The binder covers a patch of β-strands and adjoining loops on Gypsy retrotransposon integrase-like protein 1 from Plakobranchidae, where nonpolar side chains lie alongside exposed charges. All structures and binding effects described here come from computation, and none has been measured.

Target sequence, possibly one domain of the protein: MVPRVPLEKVPLVDFPFKRVALDIVGPINPPSEAGHRFILTLIDYATRYAEAVPLRKIDTETVAEALVDIYSRLGVPEEVLSDQGTQFMSDCMKEVCRLLGIK

Starting binder: GKMTEKEAKEVEKFLKKLFPGASERLIQKLTALNIFYIDEPELISEEAFKQFVHILVEEIAAGKGASEEEIEKLTEEVVKFAKKMMKKVSQ

The predicted pose of the binder on its target:
Amino acid sequence: MVPRVPLEKVPLVDFPFKRVALDIVGPINPPSEAGHRFILTLIDYATRYAEAVPLRKIDTETVAEALVDIYSRLGVPEEVLSDQGTQFMSDCMKEVCRLLGIK
Amino acid sequence: GKMTEKEAKEVEKFLKKLFPGASERLIQKLTALNIFYIDEPELISEEAFKQFVHILVEEIAAGKGASEEEIEKLTEEVVKFAKKMMKKVSQ
Repeated sequence: MVPRVPLEKVPLVDFPFKRVALDIVGPINPPSEAGHRFILTLIDYATRYAEAVPLRKIDTETVAEALVDIYSRLGVPEEVLSDQGTQFMSDCMKEVCRLLGIK
Repeated sequence: GKMTEKEAKEVEKFLKKLFPGASERLIQKLTALNIFYIDEPELISEEAFKQFVHILVEEIAAGKGASEEEIEKLTEEVVKFAKKMMKKVSQ
């Protein structure tokens, strides 16, 4: 069966969460009451939708777990723009893929 | 609890107006931080939120030679706006 009606609810040239800006702000001192010193921010370029996750530390595992929480709800973006170092972001993305079971 | 897309754009619009000439990236960070605090105020304290805001305001203002007093005033304005929006969203 072939659909004869276009998908009216999907933008033809702009897909949510195709391209996101990912950043970490901090540290703060003193930390929050729950011990958080950093906050991970993510914003979608197309929709301007924003996420933030407070973090206690910024090692690869901690950041990857926060990204998994976001991506499992919204999908994995095609492009991530970040002020963080290229090696650190690559390591985080490797861990995200491991946790989500993708290559 | 969660703010609407219209309310989120209101946050970004306020921040662009308060910080004319700030880079898009710095406005995005500040917007995401504000939306998070407004939507999830139990997850970080107002004092922690203010510290994160201060970091970003200092980065924006340092390029313009702003005094520490001006940075603190702008930080307080952001916090005040977030608290106002928090009341609006909870209605």

In this 91-residue minibinder, helix 2 lies across the target's strands, helix 3 meets a strand and the neighboring loops, and helix 1 reaches target R48. Each trial edits the incumbent, the best design so far, and is judged against it. Residues belong to the binder unless identified as the target's.

Trial 1 is I55→T, at a helix 3 residue that rests against target V25 and G26. Predicted affinity is much lower, and the variant has no reliable docked position. Threonine is branched like isoleucine but smaller and polar, so it probably covers this nonpolar spot poorly.

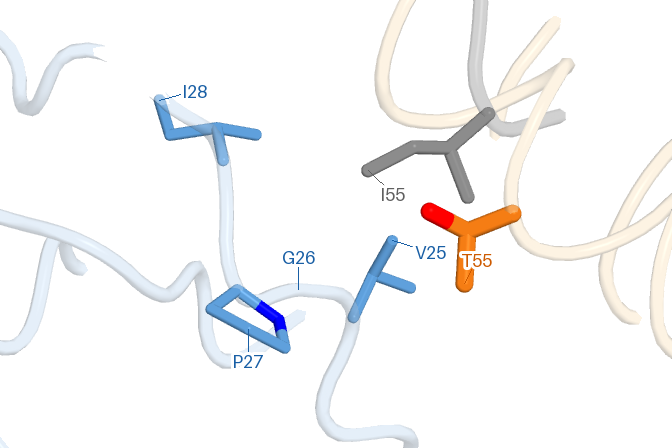
I55→T beside target V25, G26, P27 and I28, with the old side chain gray, the new one orange and target residues blue. Only one of the repeated predictions is pictured each time, with dashes for its possible hydrogen bonds; the text follows the consensus of the predictions, so the two can differ.

Trial 2, E12→Q, takes the charge off a helix 1 residue that forms a salt bridge with target R48. Predicted affinity is about the same, and the incumbent stays. Q12 only grazes the arginine. The bridge seems dispensable, perhaps because exposed ion pairs gain little over contact with water.

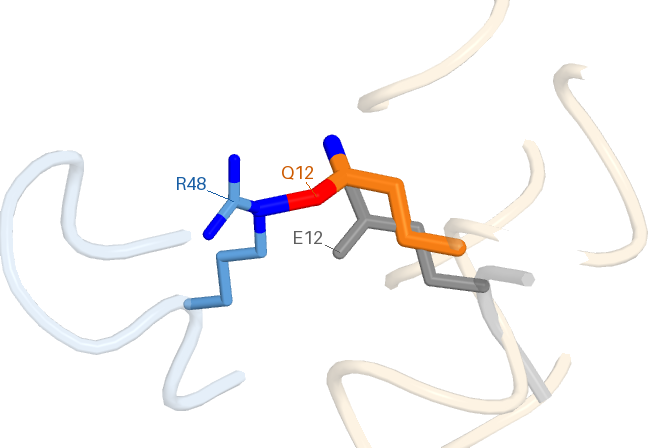
E12→Q next to target R48.

Trial 3 gives the same salt-bridging position a positive charge with E12→R. This time predicted affinity is far lower. No trustworthy complex emerges, but repulsion from target R48 is a plausible cause: the position can apparently lose its charge more easily than reverse it.

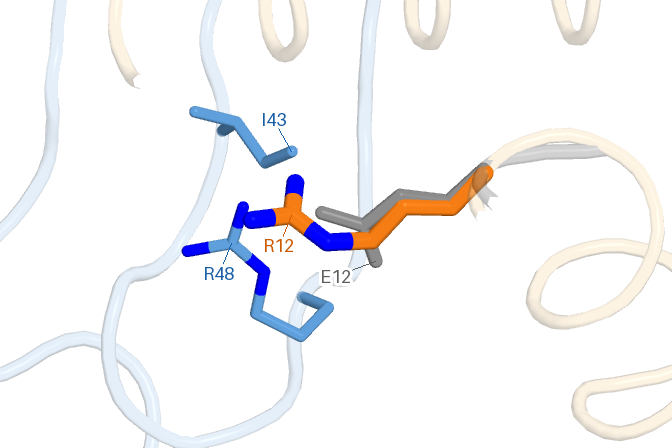
E12→R laid onto the incumbent's pose, near target I43 and R48.

Trial 4 edits helix 2 with R25→E/K29→R/A32→M. R25 pairs with target D23 and D83, touches target A21 and S82, and hydrogen-bonds to the backbone of target L81. K29 contacts target D23 and pairs with target D83, while A32 sits against target T41. The combination has much lower predicted affinity and cannot be placed with confidence. Glutamate may be repelled by the aspartates, and methionine may not fit the alanine's space, but the effects cannot be separated.

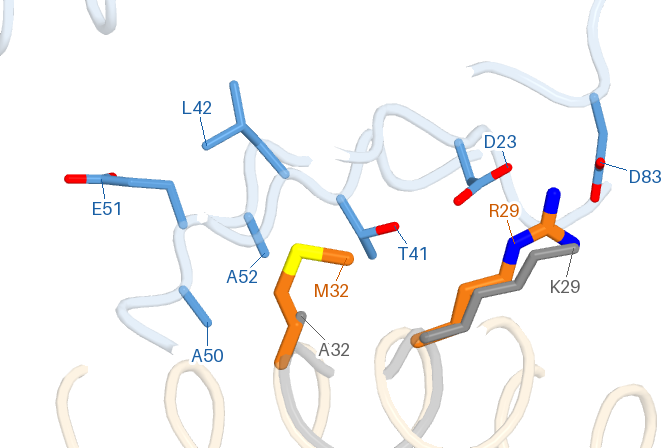
A32→M and K29→R laid onto the incumbent's pose, among target D23, T41, A50, A52 and D83.

Trial 5 is Q28→L, where the helix 2 glutamine lies against target I43 and R48. Predicted affinity is much higher, and this variant becomes the incumbent. L28 keeps both neighbors and adds target Y45. Helix 1 also makes new contacts, E5 with target T47, and A8 and E12 with target R48. Leucine likely suits a site lined by an isoleucine, an aromatic ring and an arginine's hydrocarbon stem better than a polar amide does.

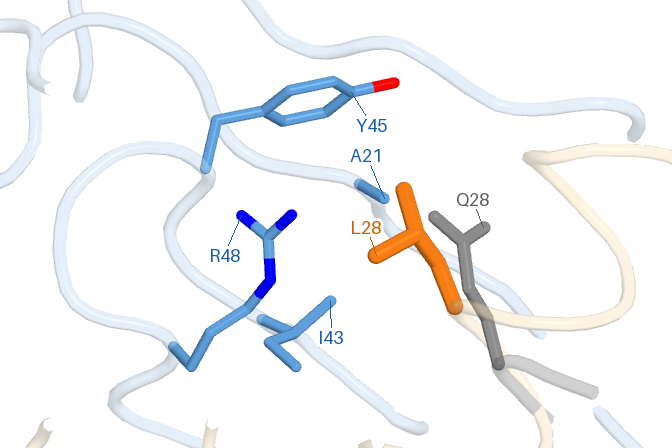
Q28→L among target A21, I43, Y45 and R48.

Trial 6, L43→F, enlarges a loop residue that only brushes target P54. The result is lower predicted affinity, so leucine stays. The ring makes no more of the proline than leucine did, and the contacts do not explain the loss.

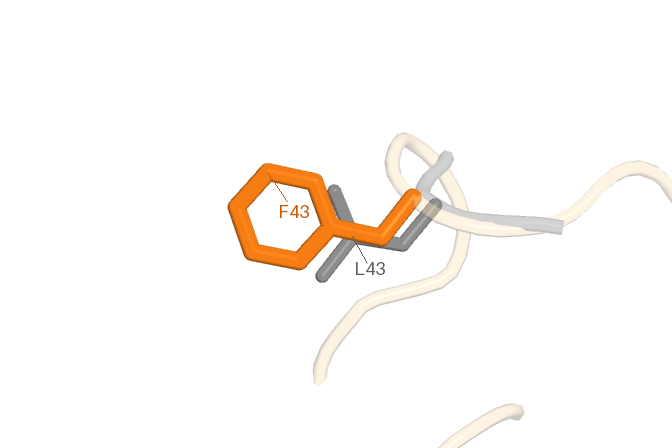
L43→F, with no target residue near enough to draw.

In trial 7, E5→K reverses the charge of a helix 1 residue touching target T47. Predicted affinity hardly moves, and the edit is not kept. K5 has no lasting contact with the target. A few contacts elsewhere disappear, while E24 forms a salt bridge with target R48. The contact at position 5 appears to matter little.

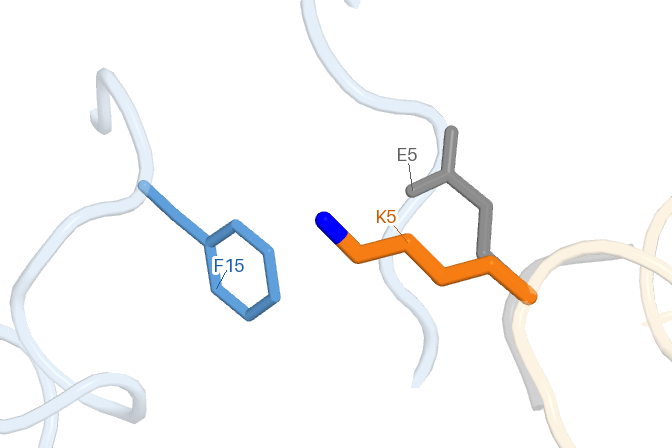
E5→K near target F15, with the old binder laid onto the new pose.

Trial 8 combines E5→M/A32→I/Q51→F. E5 touches target T47, and A32 sits against target T41 and I43. Q51, in helix 3, lies on target I28 and hydrogen-bonds to the backbone of target N29 and P30. Predicted affinity is far lower, with no dependable binding geometry. Isoleucine could crowd the strands, and phenylalanine cannot supply glutamine's hydrogen bonds, though no single edit can be blamed.

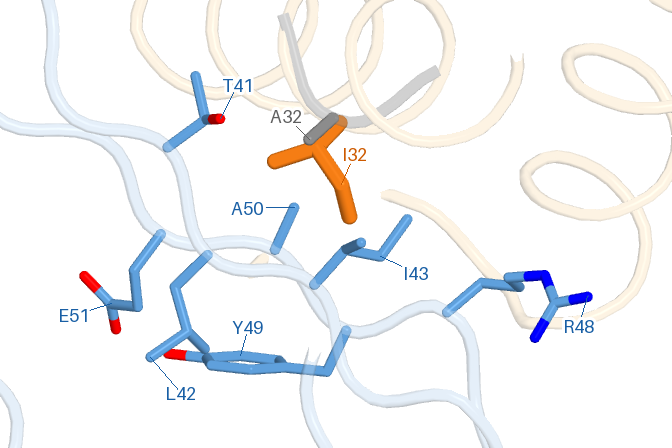
A32→I laid onto the incumbent's pose, facing target T41, I43, R48 and A50.

Trial 9 is E5→R/K29→Q/E69→K. E5 contacts target T47, K29 touches target D23 and pairs with target D83, and E69 in helix 4 has no regular target partner. Predicted affinity is essentially unchanged, and the incumbent stands. R5 skims target T47, K69 stays off the interface, and Q29 remains against target D23 without the salt bridge. Unless other changes compensate, such as E24 pairing with target R48, a neutral polar residue seems adequate at 29.

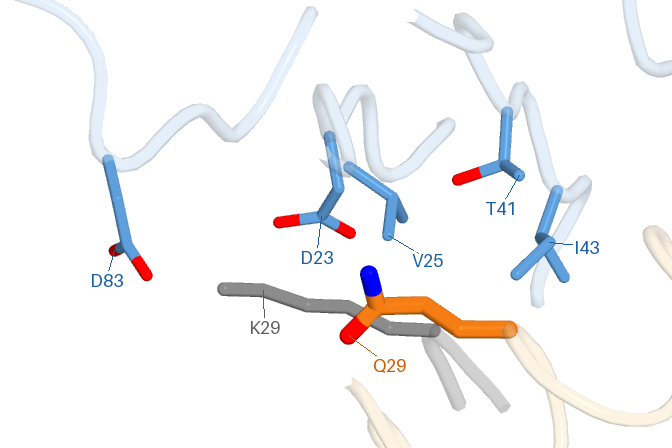
K29→Q among target D23, V25, T41, I43 and D83.

Trial 10 makes the lone edit K29→L at that lysine beside target D23 and D83. It leaves predicted affinity much lower. L29 touches target D23 and T41 but forms no salt bridge. Since the glutamine variant also lacked the bridge, the likelier problem is a hydrocarbon shielding an aspartate from water without offering it a polar partner.

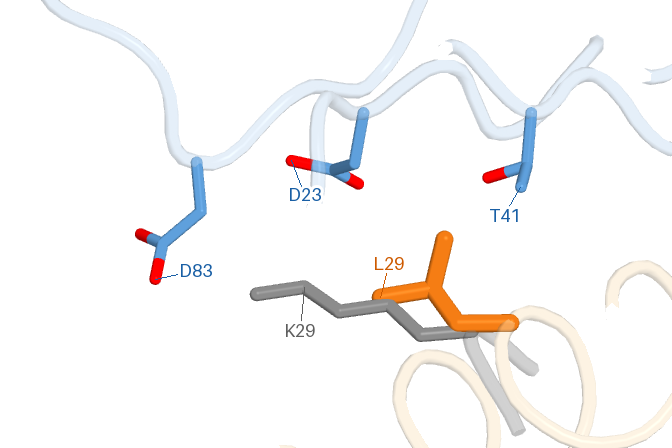
K29→L beside target D23, T41 and D83.

Trial 11 brings together A8→I/R25→Q/L56→F. A8 touches target R48, and L56 in helix 3 rests on target V25. R25 pairs with target D23, touches target S82 and hydrogen-bonds to the backbone of target L81. Predicted affinity is again much lower. The binder shifts: I8 loses steady contact, Q25 hydrogen-bonds to target Y45 instead, and L28 leaves that tyrosine, while F56 stays on target V25. Losing the arginine may unseat helix 2, but either bulkier residue could also contribute.

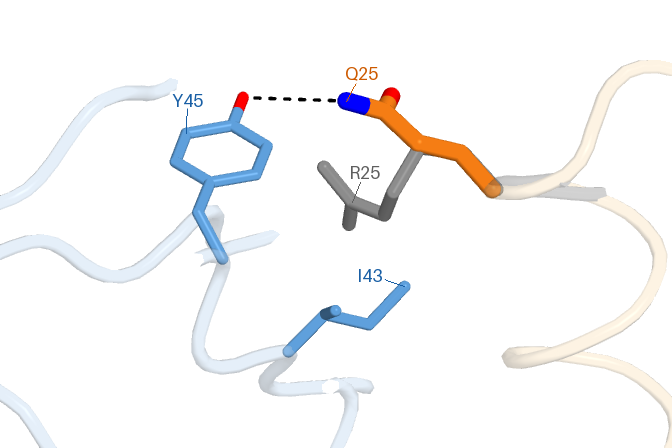
R25→Q near target I43 and Y45, with the old binder laid onto the new pose.

Trial 12, E47→S, changes a helix 3 residue with no persistent target contact. Predicted affinity is higher, and S47 is carried forward with L28. The serine does not engage the target either, and A8 and R25 lose their respective contacts with target R48 and L81. The contacts do not account for the gain.

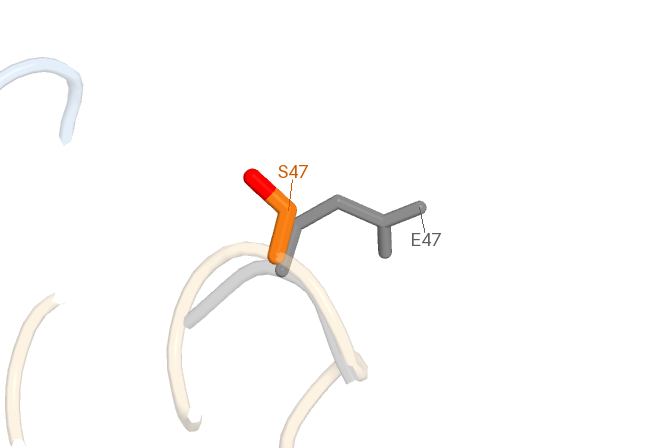
E47→S, with no target residue within drawing range.

Trial 13 is I44→L/S45→D/K73→E. In the loop before helix 3, I44 grazes target I39 and S45 has no steady partner; neither does K73 in helix 4. Predicted affinity stays about level, so the set is not adopted. L44 lightly touches target S32 and I39, and E73 remains uninvolved. D45 meets target S32 and E33 and hydrogen-bonds to the latter's backbone, but also sits close to its negative charge, which may offset the benefit.

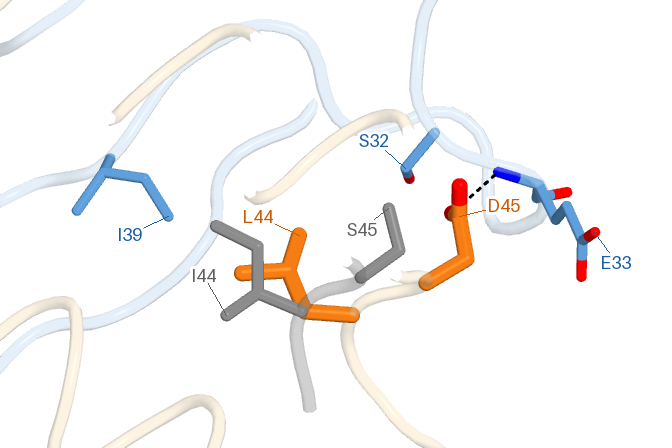
S45→D and I44→L beside target S32, E33 and I39.

Trial 14 makes A8→Q in helix 1, where the alanine is only just in reach of target R48. Predicted affinity is lower for this variant. Q8 finds no stable partner, and E5, T31 and I35 lose contact with target T47, I43 and A50, respectively. The longer side chain may disturb how helices 1 and 2 sit on the target.

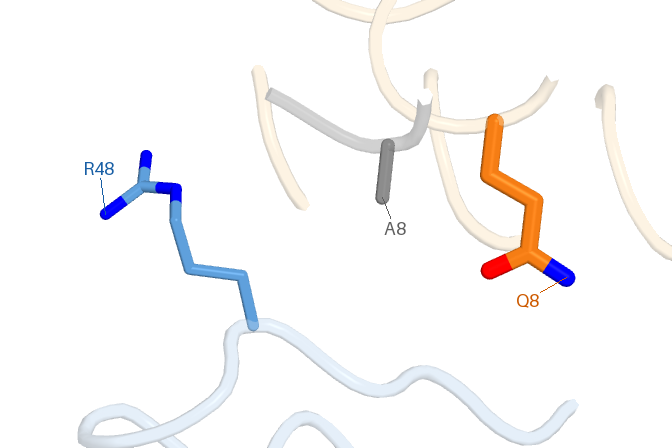
A8→Q near target R48.

Trial 15, Q51→L, replaces the glutamine that lies on target I28 and bonds to the backbone of target N29 and P30. Predicted affinity is far lower. L51 preserves the contact with target I28 but cannot make the hydrogen bonds. Those bonds probably anchor helix 3, which would also fit the poor showing of the F51 variant in trial 8.

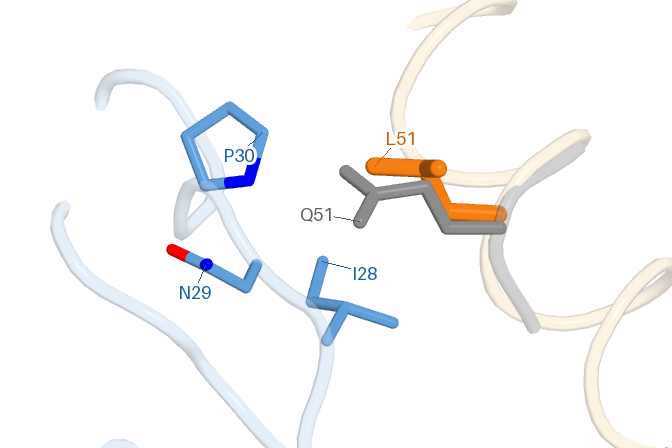
Q51→L against target I28, N29 and P30.

Trial 16 is K9→A/E12→D/A48→S. K9 and E12 both touch target R48, the glutamate forming a salt bridge, and A48 in helix 3 sits against target S32. Together the edits give lower predicted affinity. D12 retains the bridge, A9 drops out of contact, and S48 only brushes target I28 and S32. Looser packing at 9 or 48 could be responsible, though neither is tested alone.

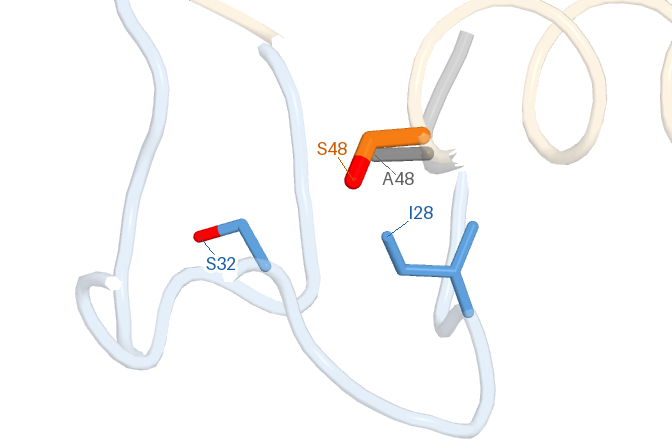
A48→S beside target I28 and S32.

Trial 17 applies F36→L/S45→D/V53→A. F36 in helix 2 covers target I39, A52 and P54, while S45 and the helix 3 residue V53 make no consistent target contact. Predicted affinity is higher, and all three edits enter the incumbent. L36 keeps target A52 and P54, and A53 stays off the interface. D45 touches target S32 and bonds to the backbone of target E33, now without the close approach of like charges. E24 also settles against target Y45 and R48. A better-seated loop may help, but D45 was also in the neutral trial 13, and the credit belongs to the set.

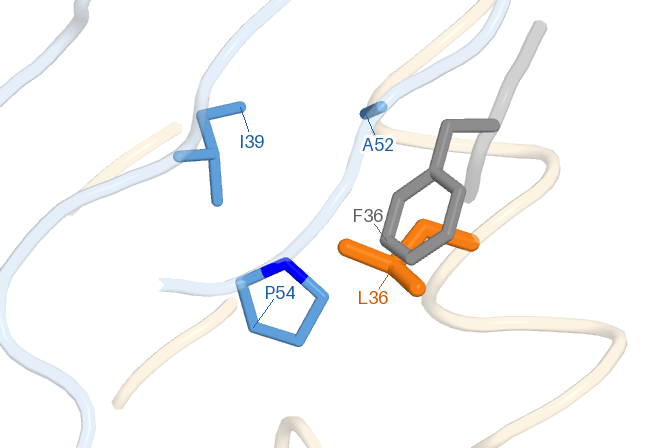
F36→L near target I39, A52 and P54.

Trial 18, E24→D, shortens a helix 2 residue that lies against target Y45 and R48 and pairs with the arginine. There is no appreciable change in predicted affinity, and glutamate is retained. D24 keeps the salt bridge but gives up the packing, while L28 gains contact with target R48. Either acid seems to serve.

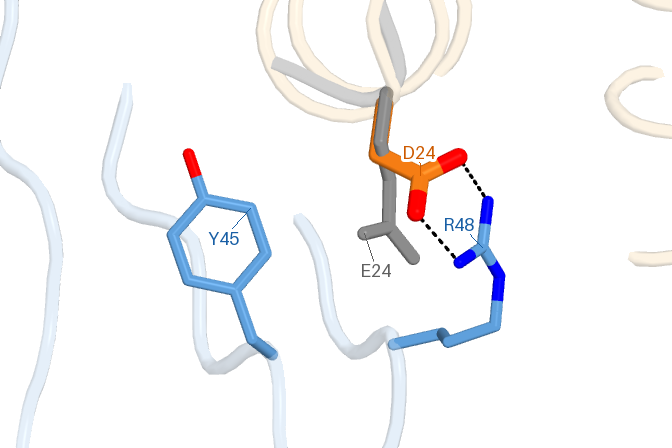
E24→D beside target Y45 and R48.

Trial 19 tests E12→D alone, shortening the helix 1 partner in the salt bridge to target R48. Predicted affinity is comparable to the incumbent's, which remains in place. D12 holds the bridge, and L28 picks up target R48 and A50. This tolerance suggests that the loss in trial 16 came from the other edits, although the incumbent has since changed.

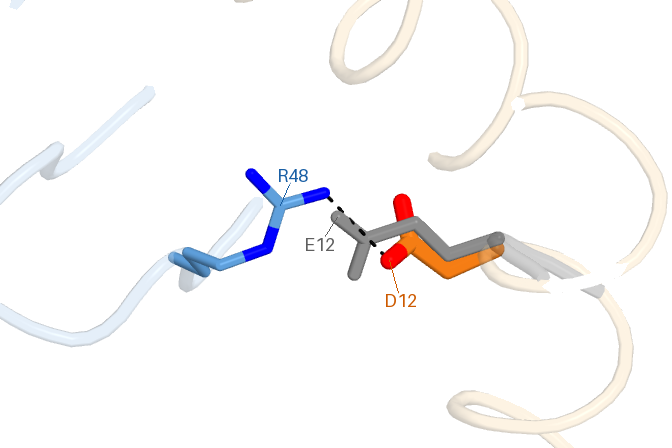
E12→D next to target R48.

The best design is the one from trial 17, carrying Q28→L/F36→L/S45→D/E47→S/V53→A. Its predicted affinity is much higher than the starting binder's, and its interface is modelled with confidence.

Final binder: GKMTEKEAKEVEKFLKKLFPGASERLILKLTALNILYIDEPELIDESAFKQFAHILVEEIAAGKGASEEEIEKLTEEVVKFAKKMMKKVSQ

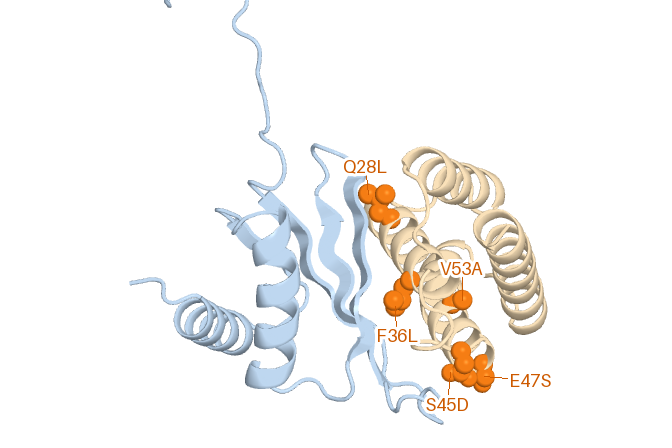
The final complex, with the target pale blue, the binder pale orange and side chains that differ from the start as orange spheres.

The predictions favor nonpolar side chains over this target's hydrophobic patches. The clearest cases are leucine at 28, against target I43 and Y45, and isoleucine over threonine at 55, against target V25. F52 spans target V25, I28, R37, F38 and I39, and L33 covers target I39, though neither was varied. L36 and L56 complete this nonpolar face.

Where the target presents polar groups, the predictions favor polar partners: glutamine at 51 for the backbone of target N29 and P30, and lysine or perhaps glutamine at 29 beside target D23. Arginine at 25 pairs with the same aspartate and looks worth keeping, although it was replaced only alongside other edits. Near target R48, either acid works at 12 and 24, and glutamine is tolerated at 12. S47 and the set L36, D45 and A53 are also favored, for less certain reasons.

The predictions disfavor arginine at 12, leucine at 29 or 51, and phenylalanine at 43. They also lean against enlarging the alanines at 8 and 32, with the evidence at 32 coming only from combined edits.